# Fitting a Nanobody to the Acidic and Hydrophobic Face of a Carrier Domain

A surface that mixes exposed aliphatic side chains with serines and carboxylates poses a chemical problem: a binder must cover the hydrophobic groups without leaving their polar neighbors short of hydrogen bonds. The target here, a carrier domain-containing protein from Pseudonocardiales, presented such a surface across helices and adjoining loops. All structures and changes in binding described below were predicted by computation, and none was measured.

Target sequence: MTTDQILAEIRAMLIEIIGSEYALGLDIGMDTSFDSDLQLESIEFVRLATMLADQYGNRVDFLEFLASKELDEIIEMTVGELVTYIANCSALADAIDG

Starting nanobody (VHH): EVKLVESGGGLVQPGGSLRLSCAASGFVSDILTMGWYRQTPGKQRDLVADILIGGIAKYGDSVKGRFTISRDNTKNTVYLQMNSLKPEDTAVYYCAALIFDGGLRKYWGQGTQVTVSS

Co-folded model of the target and the binder:
């Protein structure tokens, strides 16, 4: 999977979560912050985690990814960090299966 | 104004147990993570245990298997059960939380002393 494919999929999930009306004012890209730009709260993080698990399966565990980070890193986390994490999980899973 | 209040520290012999509590009070809308860090004089605060929304717990390597963190969302409270305590566990234990308050913000408690000595 390419980074561009993953970003497009994440963008669609985020638009679903925050609503298309709010998303019209945003340019969701690799540098977009979950907190400062998207203003996600706990229920929305959990909803995203569910959508990621449905899309990518057991090779991706978003809540475990969050748990691995230092507190300041969670506050500052970007969409690009999630895209990179998913790309790495997919590459590792392909290597094991292949 | 959000405050984190720790309790349950004290003096205990090696091999003993303590249970720490930390309650978030004030205007608290939503807590992403709550947990415990510890600090000895002259050193940085080290992770002891942290528990994320959804119940995923993370432990420092030196306490894994001996300490258990749990969370009561109805009381905005986190608990740390500390078993098989060692002199090396002696430190000031700080509660820490990430709380949504007009944005995601980090909060610290005042600290509670745990001393393990024979």

Residues were numbered sequentially along each chain, not by an antibody scheme. Every mutation was made in the binder, and each design was built on and compared with the best so far, the incumbent.

## 1. Positions 28 and 33

Isoleucine in place of both Val28 and Thr33, in CDR1, was predicted to diminish binding relative to the starting nanobody. Val28 had made no stable contact, and Thr33 had only grazed target Leu71. The variant could not be placed reliably, so contacts did not explain the loss.

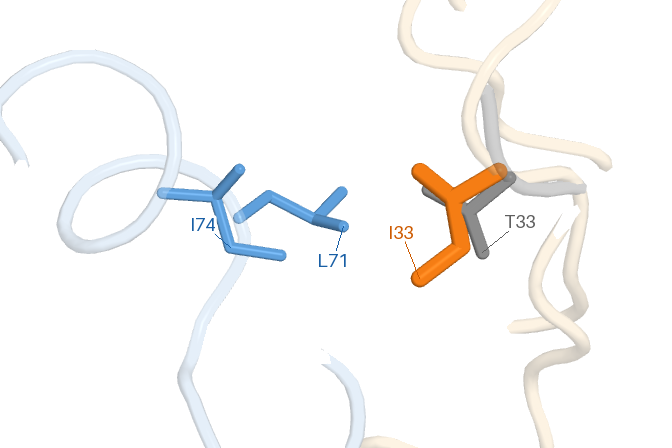
Isoleucine in place of Thr33 near target Leu71 and Ile74, with the old side chain gray, the new one orange and target residues blue. Each close-up shows one of several predicted models, with close polar atoms joined by dashes; some don't hold up in repeat predictions, and the text doesn't count them.

## 2. Positions 30 and 52

Proline in place of Asp30, with arginine in place of Leu52, was expected to reduce affinity sharply. Asp30 had hydrogen-bonded to the side chain and backbone of target Ser42, while Leu52, in CDR2, had rested against target Leu63 and Leu66. No dependable binding mode emerged. Plausibly, proline removed a polar anchor, or arginine brought charge into a hydrophobic patch.

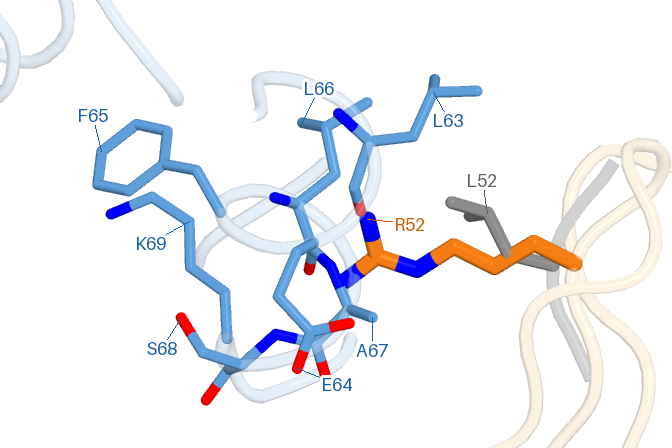
Arginine in place of Leu52, overlaid on the earlier pose near target Leu63, Leu66 and Ala67.

## 3. Positions 53 and 100

With phenylalanine in place of Ile53 and histidine in place of Phe100, the design was predicted to boost binding greatly. In CDR2, Ile53 had reached only target Ser42, whereas the larger ring also covered Ile43 and Val46. In CDR3, Phe100 had lain against target Leu40, Glu41, Ser42 and Phe45; histidine kept the Glu41 contact and hydrogen-bonded to the Leu40 backbone.

Binder Asp30 also no longer sat near the like charge of target Glu41. Wider hydrophobic coverage and a better polar match may both have helped, although neither mutation was isolated. This design became the incumbent.

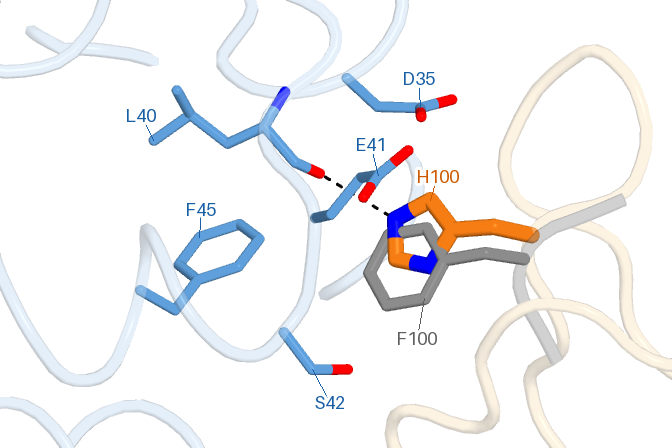
Histidine in place of Phe100 beside target Leu40, Glu41, Ser42 and Phe45.

## 4. Positions 30 and 58

A large reduction in affinity was expected from serine in place of Asp30 and tryptophan in place of Lys58. Asp30 had hydrogen-bonded to target Ser42, and Lys58, in CDR2, to the target backbone at Ala67 and Lys69. Disturbing both polar attachments may have been costly, but the new complex was too uncertain to tell.

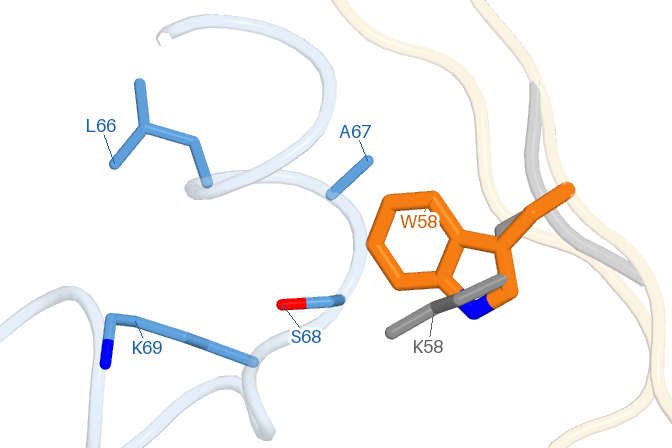
Tryptophan in place of Lys58, overlaid on the earlier pose near target Ala67, Ser68 and Lys69.

## 5. Positions 52, 53 and 96

Aspartate in place of Leu52, tyrosine in place of Phe53 and leucine in place of Ala96 were together predicted to diminish binding severely. Leu52 had contacted target Leu66 and Ala67, Phe53 had covered the patch around target Ile43, and Ala96 had brushed target Leu71. With no credible pose to inspect, a buried carboxylate or crowding by leucine remained conjectures.

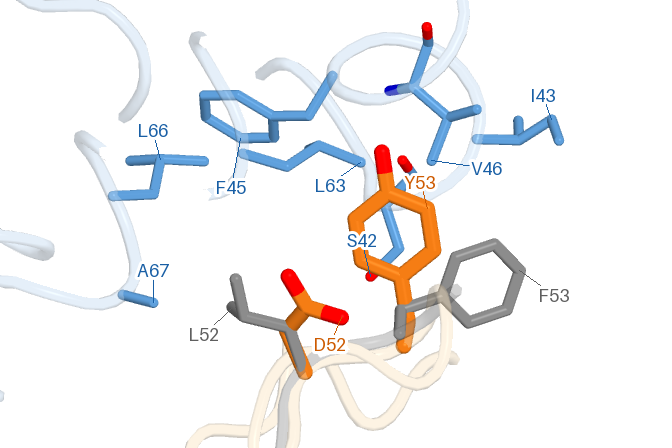
Aspartate in place of Leu52 and tyrosine in place of Phe53, overlaid on the earlier pose near target Ile43, Val46, Leu66 and Ala67.

## 6. Positions 52, 53 and 58

Valine in place of Leu52, tyrosine in place of Phe53 and tryptophan in place of Lys58 were together expected to enhance affinity. Valine withdrew from target Leu66 and Ala67 and only skimmed Leu63, while tyrosine preserved phenylalanine's contacts. Tryptophan traded lysine's hydrogen bonds for packing against target Ala67 and Ser68.

Elsewhere, framework Tyr37 gained a hydrogen bond to the backbone of target Leu71, binder Asp50 met target Ala67, and His100 switched backbone partners from target Leu40 to Ser42. The earlier losses with Tyr53 and Trp58 therefore probably depended on the accompanying residues. All three mutations were carried forward in the new incumbent.

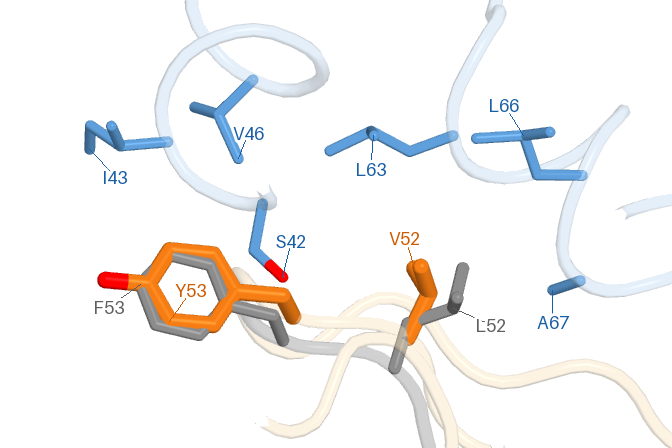
Tyrosine in place of Phe53 and valine in place of Leu52, with target Ser42, Ile43, Val46, Leu63 and Leu66.

## 7. Positions 28 and 53

Diminished binding was predicted for threonine in place of Val28 combined with isoleucine in place of Tyr53. Position 28 still made no lasting contact. Isoleucine retained target Ser42 and Val46 but lost Ile43, and hydrogen bonding to Ser42 was rearranged and partly lost. Removal of the ring seemed the likelier cause.

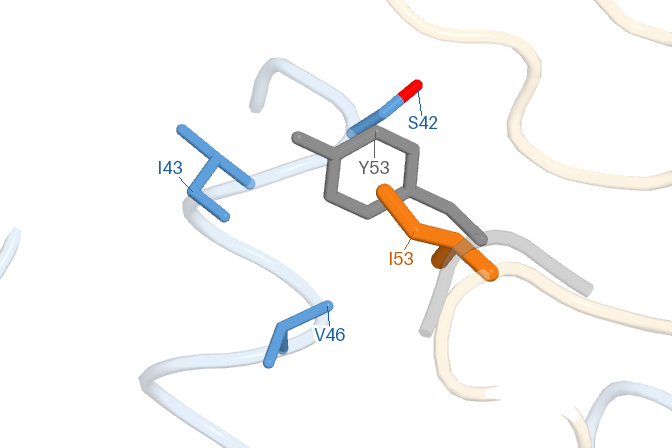
Isoleucine in place of Tyr53 beside target Ser42, Ile43 and Val46.

## 8. Positions 33 and 53

Phenylalanine in place of Thr33, paired with isoleucine in place of Tyr53, was expected to reduce affinity substantially. Phe33 packed against target Leu71 and Ile74, which threonine had scarcely reached, but Ile53 again missed target Ile43. Binder Tyr37 also exchanged its hydrogen bond to the target's Leu71 backbone for one to Glu70, suggesting that the added bulk disturbed an existing fit.

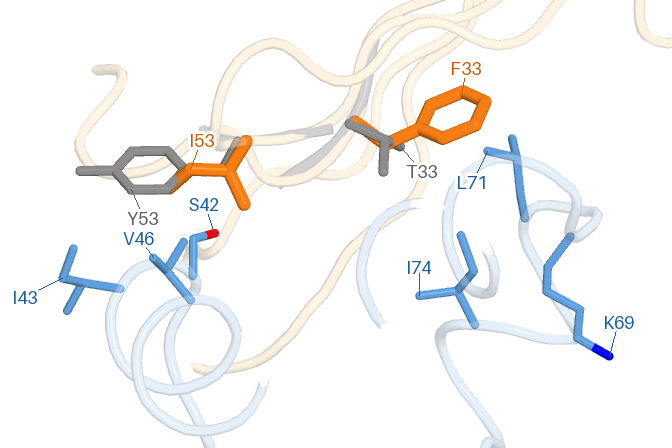
Isoleucine in place of Tyr53 and phenylalanine in place of Thr33, with target Ile43, Val46, Leu71 and Ile74.

## 9. Positions 30, 53 and 98

This design put glycine in place of Asp30, lysine in place of Tyr53 and phenylalanine in place of Leu98, and was predicted to diminish binding greatly. Its pose was unresolved. The mutations removed a carboxylate partner of target Ser42 and the ring over target Ile43, and may have crowded target Leu71, Ile74 and Ile75, where Leu98 of CDR3 had nestled.

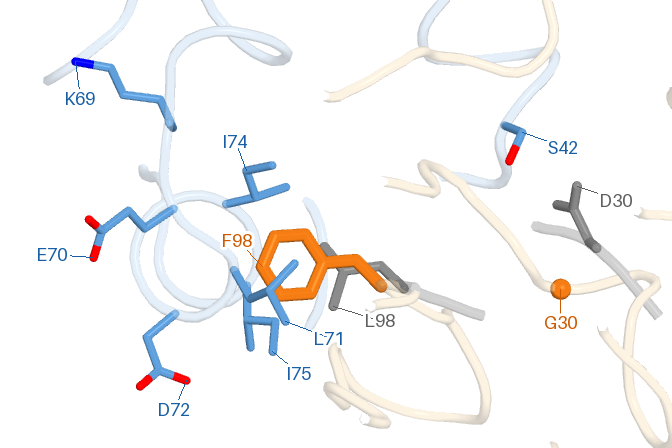
Phenylalanine in place of Leu98 and glycine in place of Asp30, overlaid on the earlier pose near target Ser42, Leu71, Ile74 and Ile75.

## 10. Positions 30, 53 and 106

Affinity was expected to be much reduced by asparagine in place of Asp30, serine in place of Tyr53 and tryptophan in place of Lys106. In CDR3, Lys106 had lain along target Leu71 and Ile75 and formed a salt bridge with Asp72. The binder now adopted a different pose, with positions 30 and 53 disengaged and Trp106 against target Gln5, Ala8 and Glu9. Too few anchors may have remained to hold the original arrangement.

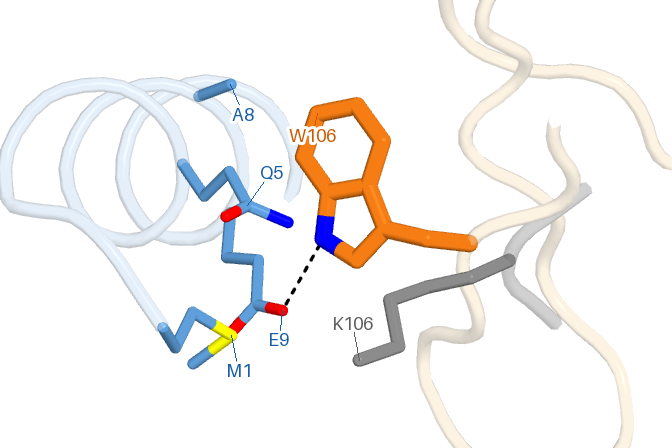
Tryptophan in place of Lys106 near target Gln5, Ala8 and Glu9, with the old binder overlaid on the new pose.

## 11. Positions 53, 100 and 106

Isoleucine in place of Tyr53, phenylalanine in place of His100 and arginine in place of Lys106 were predicted to diminish binding sharply. No trustworthy complex was obtained. The first two mutations restored starting residues, and phenylalanine could not reproduce histidine's side-chain hydrogen bonding near target Ser42. Arginine kept the charge that had paired with target Asp72, but its own effect was unknown.

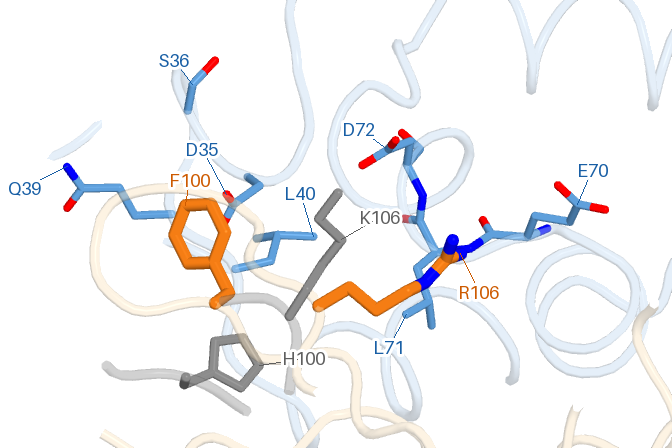
Arginine in place of Lys106 and phenylalanine in place of His100, overlaid on the earlier pose near target Asp35, Leu40, Leu71 and Asp72.

## 12. Positions 53 and 58

Putting isoleucine in place of Tyr53 and tyrosine in place of Trp58 was expected to reduce affinity. Tyr58 still covered target Ala67 and Ser68, whereas Ile53 gave up target Ile43. Hydrogen bonds from binder Tyr37 to target Leu71 and from binder His100 to target Ser42 also disappeared. The pattern again pointed to position 53, without excluding a contribution from position 58.

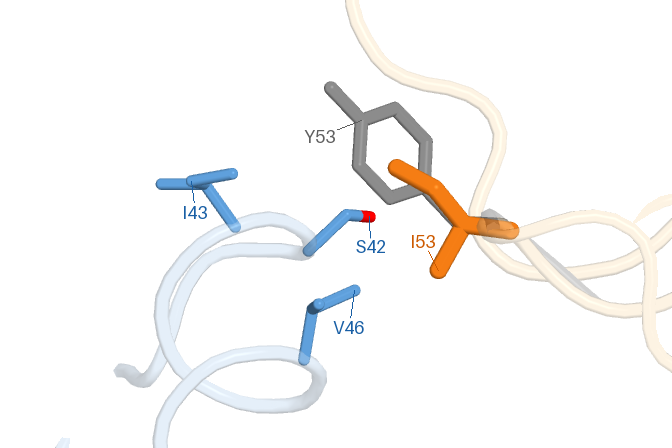
Isoleucine in place of Tyr53, shown with target Ser42, Ile43 and Val46.

## 13. Positions 31, 58 and 104

Greatly diminished binding was predicted with threonine in place of Ile31, serine in place of Trp58 and tyrosine in place of Leu104. Tyr104 and the backbone of Thr31 gained hydrogen bonds to target Ser42. However, position 104 lost target Ile75, position 58 lost target Ser68, and binder Tyr37 lost its bond to target Leu71. The new polar contacts apparently failed to compensate, perhaps because they merely replaced bonds to water.

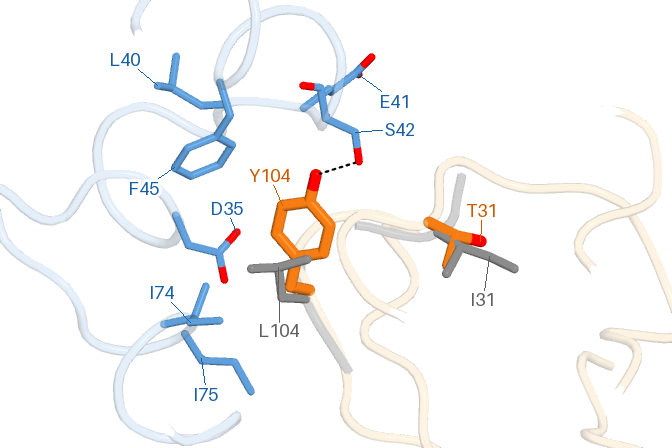
Tyrosine in place of Leu104 and threonine in place of Ile31, with target Asp35, Glu41, Ser42 and Ile75.

## 14. Positions 31 and 32

In CDR1, histidine in place of Ile31 and phenylalanine in place of Leu32 were expected to reduce affinity severely. Ile31 had lightly touched target Ser42, while Leu32 had fitted against target Ser42 and Phe45. Adjacent rings may have been too bulky here, although the variant's placement was uncertain.

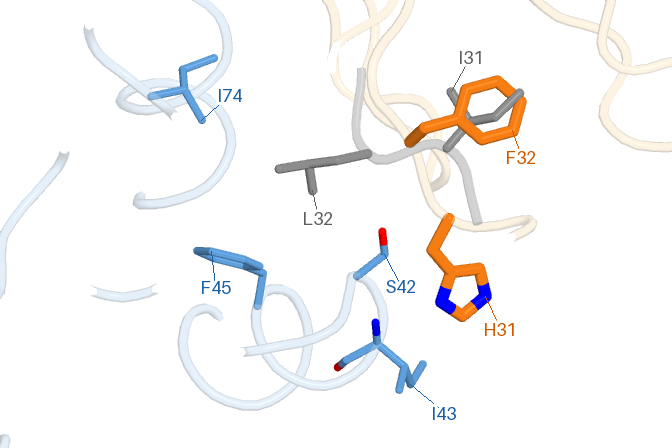
Phenylalanine in place of Leu32 and histidine in place of Ile31, overlaid on the earlier pose near target Ser42 and Phe45.

## 15. Positions 57 and 103

Leucine in place of Ala57, alongside tyrosine in place of Gly103, was predicted to diminish binding substantially. The original residues had made only glancing contact with target Ala67 and Asp35, respectively, and no reliable new pose was found. Contacts thus offered little explanation; small residues may have been needed to shape CDR2 or CDR3.

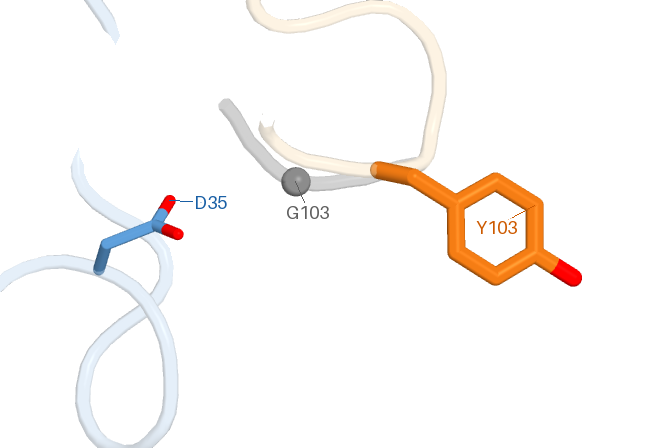
Tyrosine in place of Gly103, overlaid on the earlier pose near target Asp35.

## 16. Positions 30, 53 and 104

Serine in place of Asp30, arginine in place of Tyr53 and glycine in place of Leu104 were expected to reduce affinity greatly. The replaced side chains had engaged target Ser42, the Ile43 and Val46 patch, and Asp35 and Ile75, respectively. Disrupting these together could account for the loss, but no convincing geometry was available to check.

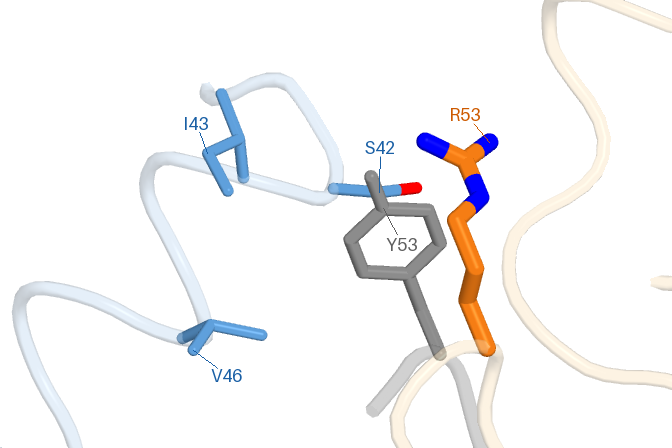
Arginine in place of Tyr53, overlaid on the earlier pose near target Ser42, Ile43 and Val46.

## What the predictions favored

Design 6 was the best overall, carrying Val52, Tyr53, Trp58 and His100. It was predicted to boost binding greatly over the starting nanobody, and its interface was modeled with moderate confidence.

Final sequence: EVKLVESGGGLVQPGGSLRLSCAASGFVSDILTMGWYRQTPGKQRDLVADIVYGGIAWYGDSVKGRFTISRDNTKNTVYLQMNSLKPEDTAVYYCAALIHDGGLRKYWGQGTQVTVSS

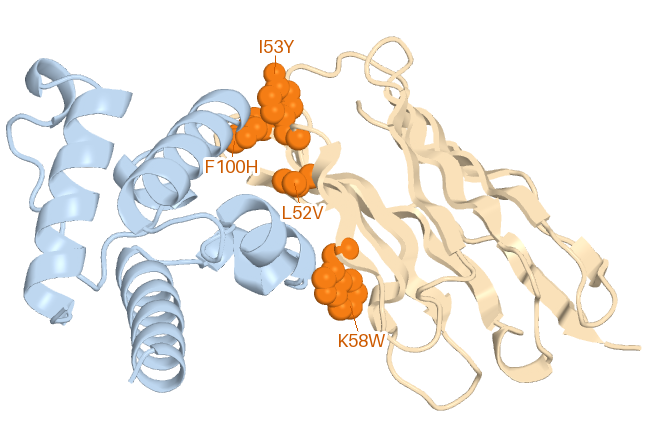
The whole final complex, with the target pale blue, the binder pale orange and side chains that differ from the start as orange spheres.

Around target Glu41 and Ser42, the predictions favored hydrogen-bonding side chains, namely binder Asp30 and His100, with Leu32 packed alongside. They favored aromatic rings at binder position 53, reaching target Ile43 and Val46, and at position 58, over target Ala67 and Ser68. The target's Leu71, Ile74 and Ile75 patch was served by aliphatic Leu98 and Leu104 and by Tyr37 of the binder, whose Lys106 supplied a positive charge for target Asp72.

Choices to avoid included replacing Asp30, placing charge at binder position 52 or 53, removing the ring at 53, and adding bulk at 32, 33, 98 or 103. Because every design combined mutations, these preferences remained inferences, but new contacts repeatedly failed to improve predicted binding when established anchors were lost with them.